# Fitting a minibinder to a DUF1413 domain

A surface that mixes exposed hydrocarbon with lysines and arginines poses a double problem: a binder must cover the greasy parts while leaving the charges with water or a polar partner. Here that surface belongs to a DUF1413 domain-containing protein from Pseudomonadota, and the binder has 70 residues.

Target sequence: MDASLLDRLRRHIEDRAPGEFHFPEVYGAGWKALPIGDRVRLGHAFLDAVRRGDLPGVEDTGRKADGGRIYRKIG

Starting binder: SNYDVFPAELVFQIVDEVAREYDMPHIDLNDPKQAAEFKRVLREVARRRGMSDEDAELMYAQIKEMYDDI

Predicted structure:
């Protein structure tokens, strides 16, 4: 995941209330326009970034619901 | 984890090829009709690459797992 996108995701996450979310919600505008290959790559990259600690305050809940993985903003 | 039958880069390449073949970049695998169409095209792509029908089914299963992890 490039540094520009990672910074944008951090800002979007910082602006959210604590609670559960799916990655497309914080990706934001343009998600539905992405080709499926890009969506799969980005989803994979986001999970990796969360697990590496590159997104402070975000937890991988390990659960899937509503067609995607559930993450949580702490605090 | 031992769930990856195929390397992720190969999976990404095949997903790109399927999407390009049918000019359906916005395909939603949570829609049963779109998933069925994606799978049909995937089987054609897999056959051209010399993959067995069994490997094509495993490839779809891996793509769907990754998609469901978004």
């Amino acid at each position: 995941m490039d540094a520009s996108l990672l910074d944008r995701l951090r800002r979007h996450i910082e602006d959210r209330a604590p609670g559960e979310f799916h990655f497309p919600e914080v990706y934001g505008a343009g998600w539905k326009a992405l080709p499926i290959g890009d969506r799969v790559r980005l989803g994979h990259a986001f999970l990796d970034a969360v697990r590496r600690g590159d997104l402070p305050g975000v937890e991988d809940t390990g659960r899937k619901a509503d067609g995607g993985r559930i993450y949580r903003k702490i605090g | 984890s031992n769930y990856d039958v195929f390397p992720a880069e190969l999976v990404f390449q095949i997903v790109d090829e399927v999407a390009r073949e049918y000019d359906m970049p916005h395909i939603d695998l949570n829609d049963p009709k779109q998933a069925a169409e994606f799978k049909r095209v995937l089987r054609e792509v897999a056959r051209r690459r010399g993959m067995s029908d069994e490997d094509a089914e495993l490839m779809y299963a891996q793509i769907k797992e990754m998609y469901d992890d978004i």

All structures, and all verdicts on binding, are computed rather than measured. Each mutant is made from the template, the best design so far.

## The loop and its neighbouring helix

Problem: Binder Leu29, in the loop, rests against target Ile36. After Leu29 to Met, how well is the binder expected to bind?

Solution: Probably about as well as before, so the template stays. Methionine also reaches Ile36, which suggests that either greasy side chain serves.

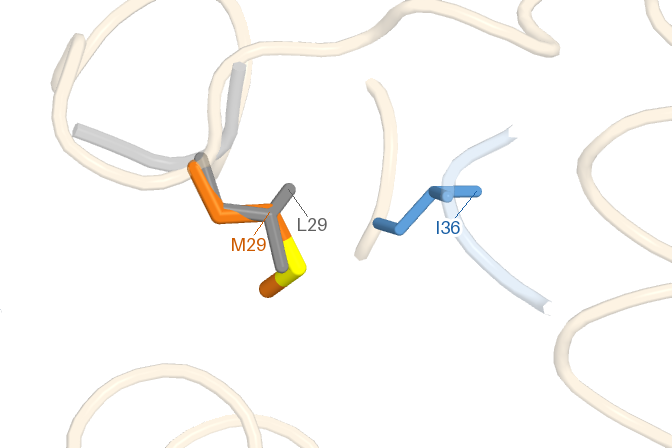
Leu29 to Met beside target Ile36, with the old side chain gray, the new one orange and the target blue. These views use one predicted model apiece and draw its polar contacts as dashes; the text follows the consensus of the predictions, so the two can differ.

Problem: Binder Met66, in helix 3, touches target Val40 and His44. Rank Met66 to Arg against the template: which is predicted to bind more strongly?

Solution: Neither; they look equivalent, and Met66 stays. Arginine keeps the Val40 contact and hydrogen-bonds to His44, while binder Ile70 leaves target Gly43. The new bond may only repay the cost of shedding water.

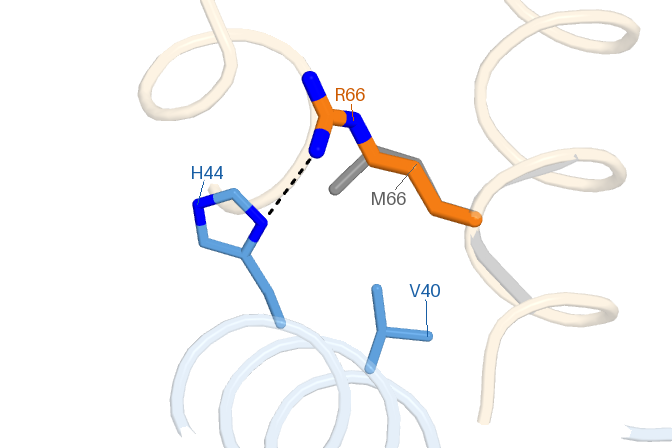
Met66 to Arg, with target Val40 and His44.

Problem: Binder His26, in the loop, lies against target Ala33 and hydrogen-bonds to its backbone. Is predicted binding better after His26 to Met, or not?

Solution: Not better; about unchanged, so His26 stays. Methionine loses the bond but still covers Ala33, so the bond seems dispensable.

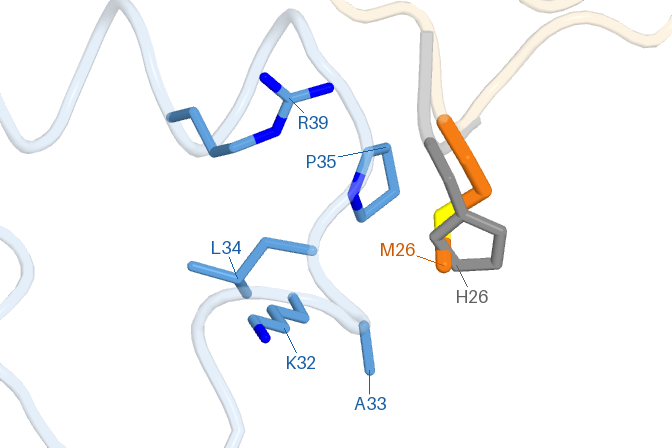
His26 to Met, with target Lys32 through Pro35 and Arg39.

Problem: Binder Ile27, in the loop, touches target Ile36, and its backbone hydrogen-bonds to target Arg39. After Ile27 to Val, how well is the binder expected to bind?

Solution: Probably better than before, and this becomes the template. Valine keeps these interactions, although binder His26 loses its bond to target Ala33 and binder Ile70 leaves target Gly43. The contacts do not explain the gain.

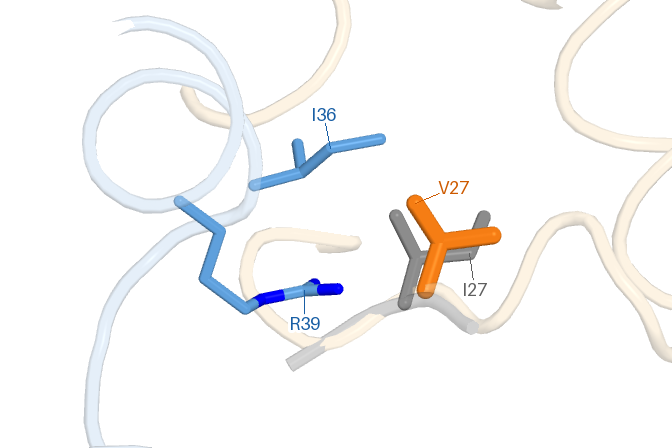
Ile27 to Val, with target Ile36 and Arg39.

## Helix 1 and the chain's end

Problem: Binder Phe12, in helix 1, meets target Val40, Arg41 and His44, while the terminal Ile70 meets target Pro24, Trp31, Arg39 and Val40. Rank Phe12 to Leu plus Ile70 to Phe against the template: which binds more strongly?

Solution: The template is predicted to be far stronger, and stays. Binder Phe70 adds target Phe23 and Gly43, but binder Leu12 and Met66 lose target His44. Uncovering His44 or crowding the terminus could be responsible, and neither mutation can be blamed alone.

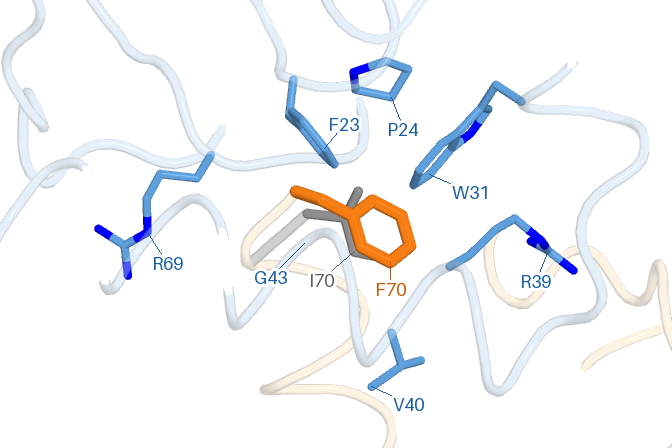
Ile70 to Phe, with target residues including Phe23, Pro24, Trp31 and Gly43.

Problem: Binder Ile70 still sits among target Pro24, Trp31, Arg39 and Val40. Is predicted binding better after Ile70 to Gln, or not?

Solution: Better, yes, and Gln70 joins the template. It keeps Pro24 and Trp31 and makes a backbone-to-backbone hydrogen bond with target Arg69. Binder Glu65 and Asp68 now reach target Lys64, and binder Tyr67 reaches target Val40. A flexible, polar end may let helix 3 settle against the target's strands.

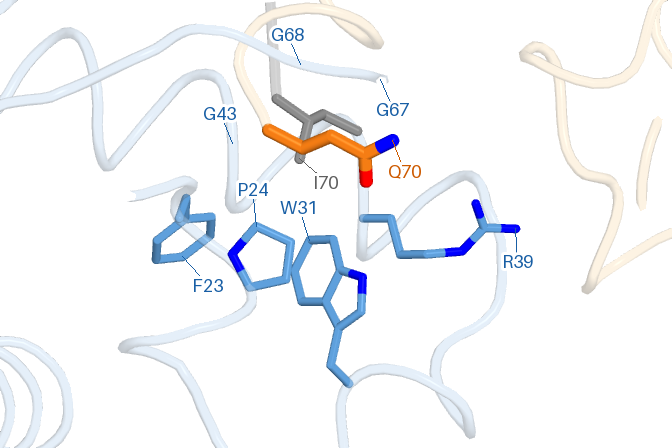
Ile70 to Gln, with target residues including Phe23, Pro24, Trp31 and Arg39.

## The loop's edge and helix 3

Problem: Binder Pro25, in the loop, touches target Pro35, and its backbone hydrogen-bonds to target Ile36 and Arg39. After Pro25 to Tyr, how well is the binder expected to bind?

Solution: Probably better, so Tyr25 is carried forward. Its partners are unchanged, and binder His26 loses a bond to the backbone of target Leu34, so the contacts offer no clear reason. An aromatic face may cover Pro35 more fully.

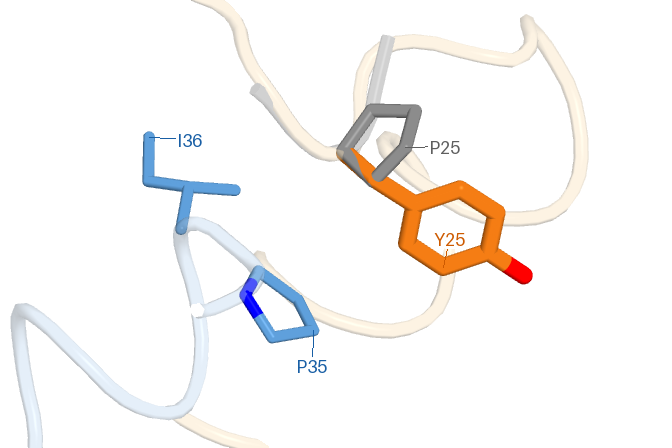
Pro25 to Tyr, with target Pro35 and Ile36.

Problem: Binder Asp69, in helix 3, touches target Leu47 and forms salt bridges with target Lys64 and Arg69. Which binds more strongly, Asp69 to Met or the template?

Solution: The template, by a large predicted margin, so Asp69 stays. Methionine moves to target Gly67, touching it and bonding backbone to backbone. The salt bridges vanish, as do the backbone bonds from binder Glu65 and Gln70. The negative charge probably anchors this whole end.

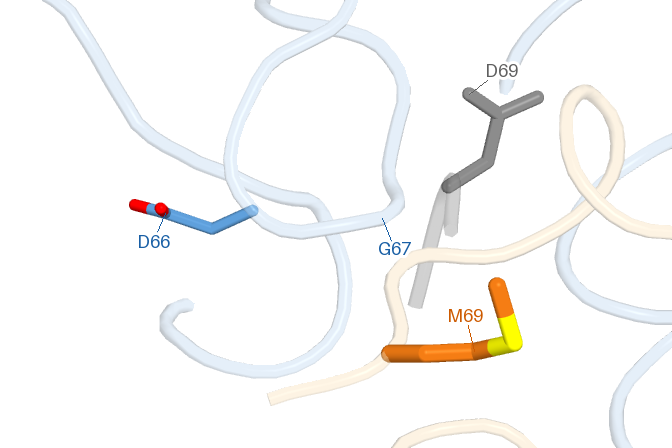
Asp69 to Met near target Asp66 and Gly67, with the old binder laid onto the new pose.

Problem: Binder Tyr25 covers target Pro35, while binder Asp68, in helix 3, touches target Lys64 and bonds to the backbone of target Arg69. Is predicted binding better after Tyr25 to Trp plus Asp68 to Gln, or not?

Solution: Better, yes, and both enter the template. Each position keeps its partners, and binder Asn30 now leans on target Gly67. A broader ring or a neutral amide might help, but their effects cannot be separated.

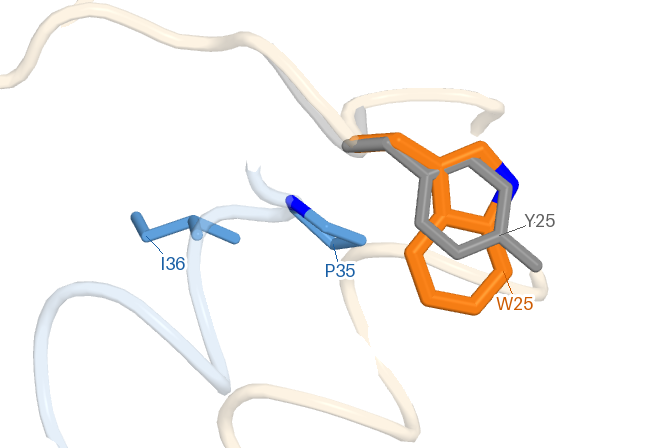
Tyr25 to Trp, with target Pro35 and Ile36.

Problem: Binder Asp69 pairs with target Lys64 and Arg69, touches Leu47, and now bonds through its backbone to target Tyr71. After Asp69 to Trp, how well is the binder expected to bind?

Solution: Probably far less well, and the template stands. The binder shifts: Trp69 bonds to the backbone of target Gly67 and Gly68, and the loop loses its bonds to target Arg39. As with methionine, losing the charge is the likely cause.

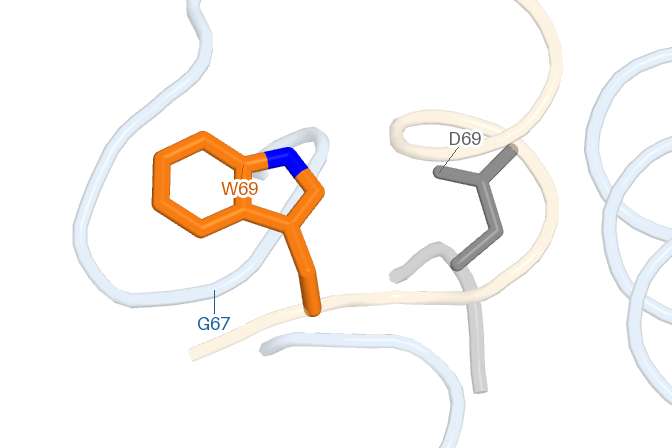
Asp69 to Trp near target Gly67, with the old binder laid onto the new pose.

Problem: Binder Tyr67, in helix 3, covers target Ile36 and Val40 and hydrogen-bonds to target Arg39. Rank Tyr67 to Trp against the template: which binds more strongly?

Solution: The template is predicted to be stronger, and stays. Tryptophan touches Ile36 and Arg39 but gives up Val40 and the hydrogen bond, and binder Trp25 and Val27 also lose their bonds to Arg39. The larger ring probably disturbs that arginine's network.

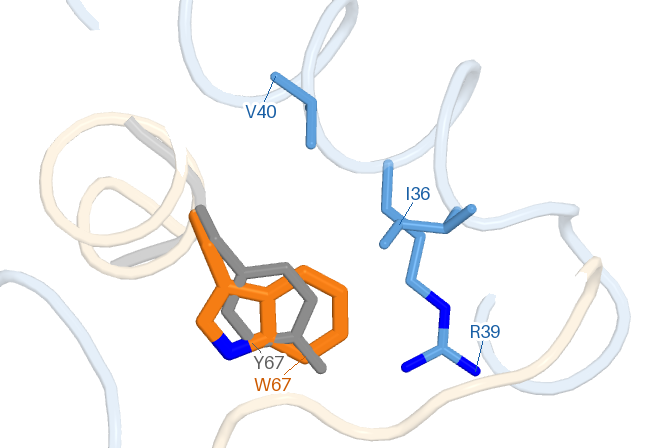
Tyr67 to Trp, with target Ile36, Arg39 and Val40.

Problem: Binder Gln68 lies along target Lys64 and bonds backbone to backbone with target Arg69. Is predicted binding better after Gln68 to Phe, or not?

Solution: No, it is far worse, so Gln68 stays. Phenylalanine meets target His22, Asp66 and Gly68 instead, the binder shifts, and binder Asn30 lets go of target Gly67. Accommodating the ring seems to pull the interface out of register.

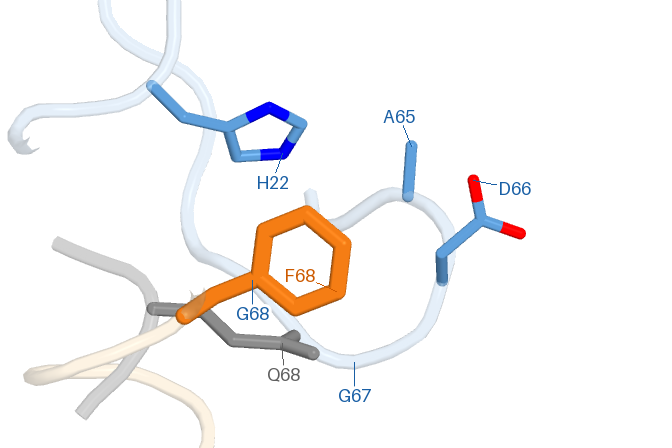
Gln68 to Phe near target His22 and Ala65 through Gly68, with the old binder laid onto the new pose.

## Helix 1 and the loop

Problem: Binder Phe12 rests on target Val40, Arg41 and His44. After Phe12 to Gln, how well is the binder expected to bind?

Solution: Probably about as well as before, and Phe12 stays. Glutamine trades those contacts for a hydrogen bond to the backbone of target Gly37. Binder Asp16 loses its salt bridge to target Arg41, while binder Asp69 gains target His44, so gains may offset losses.

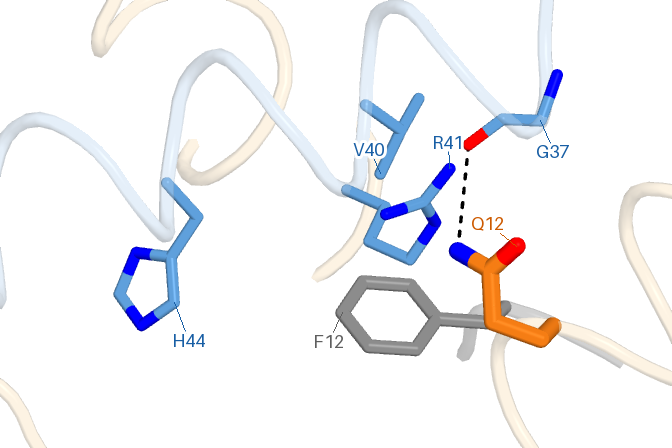
Phe12 to Gln, with target Gly37, Val40, Arg41 and His44.

Problem: Binder Val15, in helix 1, presses against target Ile36. Which binds more strongly, Val15 to Ala or the template?

Solution: The template is computed to be far stronger, and is kept. Alanine only grazes target Ile36 and Gly37. Binder Asp16 again loses its salt bridge, but the previous mutant tolerates that, so a gap beside Ile36 is the likelier cause.

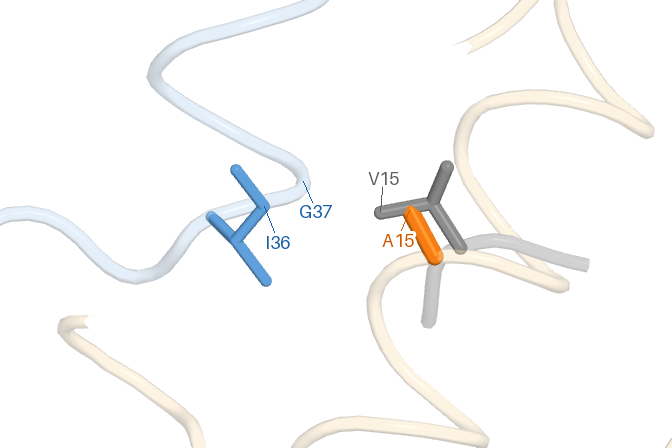
Val15 to Ala, with target Ile36 and Gly37.

Problem: Binder His26 lies against target Ala33. Is predicted binding better after His26 to Glu, or not?

Solution: No, it is much worse, and His26 stays. Glutamate leaves Ala33 and only brushes target Lys32 and Arg39, forming no salt bridge. Since methionine is tolerated in an earlier template, lost coverage and an unpaired charge are plausible causes.

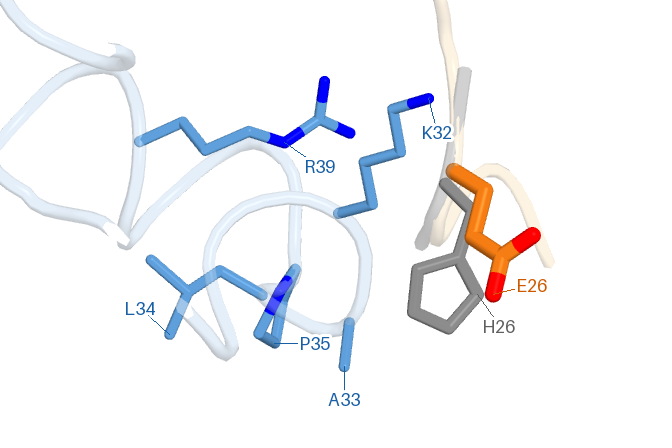
His26 to Glu, with target Lys32 through Pro35 and Arg39.

Problem: Binder Phe12 contacts target Val40, Arg41 and His44. Rank Phe12 to Tyr against the template: which is predicted to bind more strongly?

Solution: Neither; they look equivalent, so the template stays. Tyrosine keeps Val40 and Arg41, while His44 bonds to binder Asp69 instead, perhaps compensating.

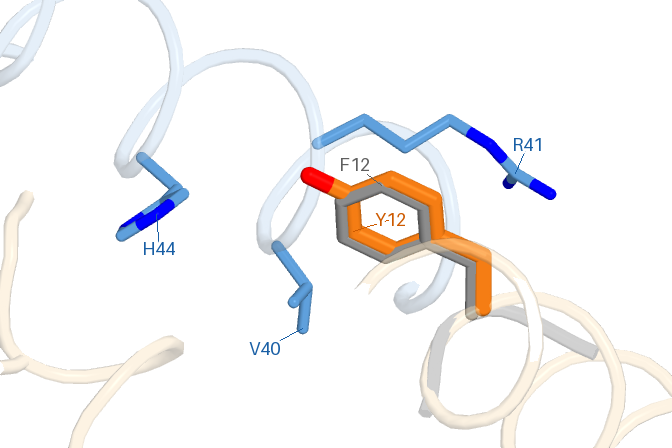
Phe12 to Tyr, with target Val40, Arg41 and His44.

## The whole interface

The best design carries Pro25 to Trp, Ile27 to Val, Asp68 to Gln and Ile70 to Gln. It is predicted to bind far better than the start, with a confidently modelled interface.

Final binder: SNYDVFPAELVFQIVDEVAREYDMWHVDLNDPKQAAEFKRVLREVARRRGMSDEDAELMYAQIKEMYQDQ

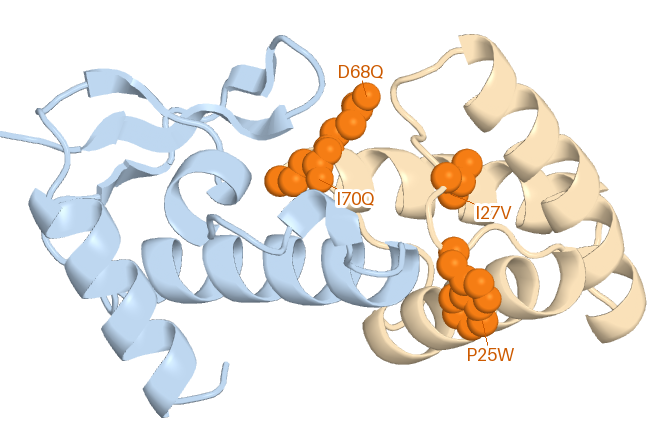
The final complex, with the target pale blue, the binder pale orange and side chains that differ from the start as orange spheres.

The predictions favor a snug hydrophobic cover over target Ile36, supplied by binder Val15, Val27, Leu29 and Tyr67. Tyr67 and the loop backbone also hydrogen-bond to target Arg39. In the binder's loop, they favor an aromatic ring at 25 and an uncharged side chain at 26 that reaches target Ala33.

At the binder's end, they favor Asp69 paired with target Lys64 and Arg69, flanked by polar residues such as glutamine. Binder positions 12, 29 and 66 tolerate the single mutations tried. The predictions argue against shrinking Val15, placing glutamate at 26, enlarging Tyr67, and putting bulky hydrophobic side chains at 68 or 69.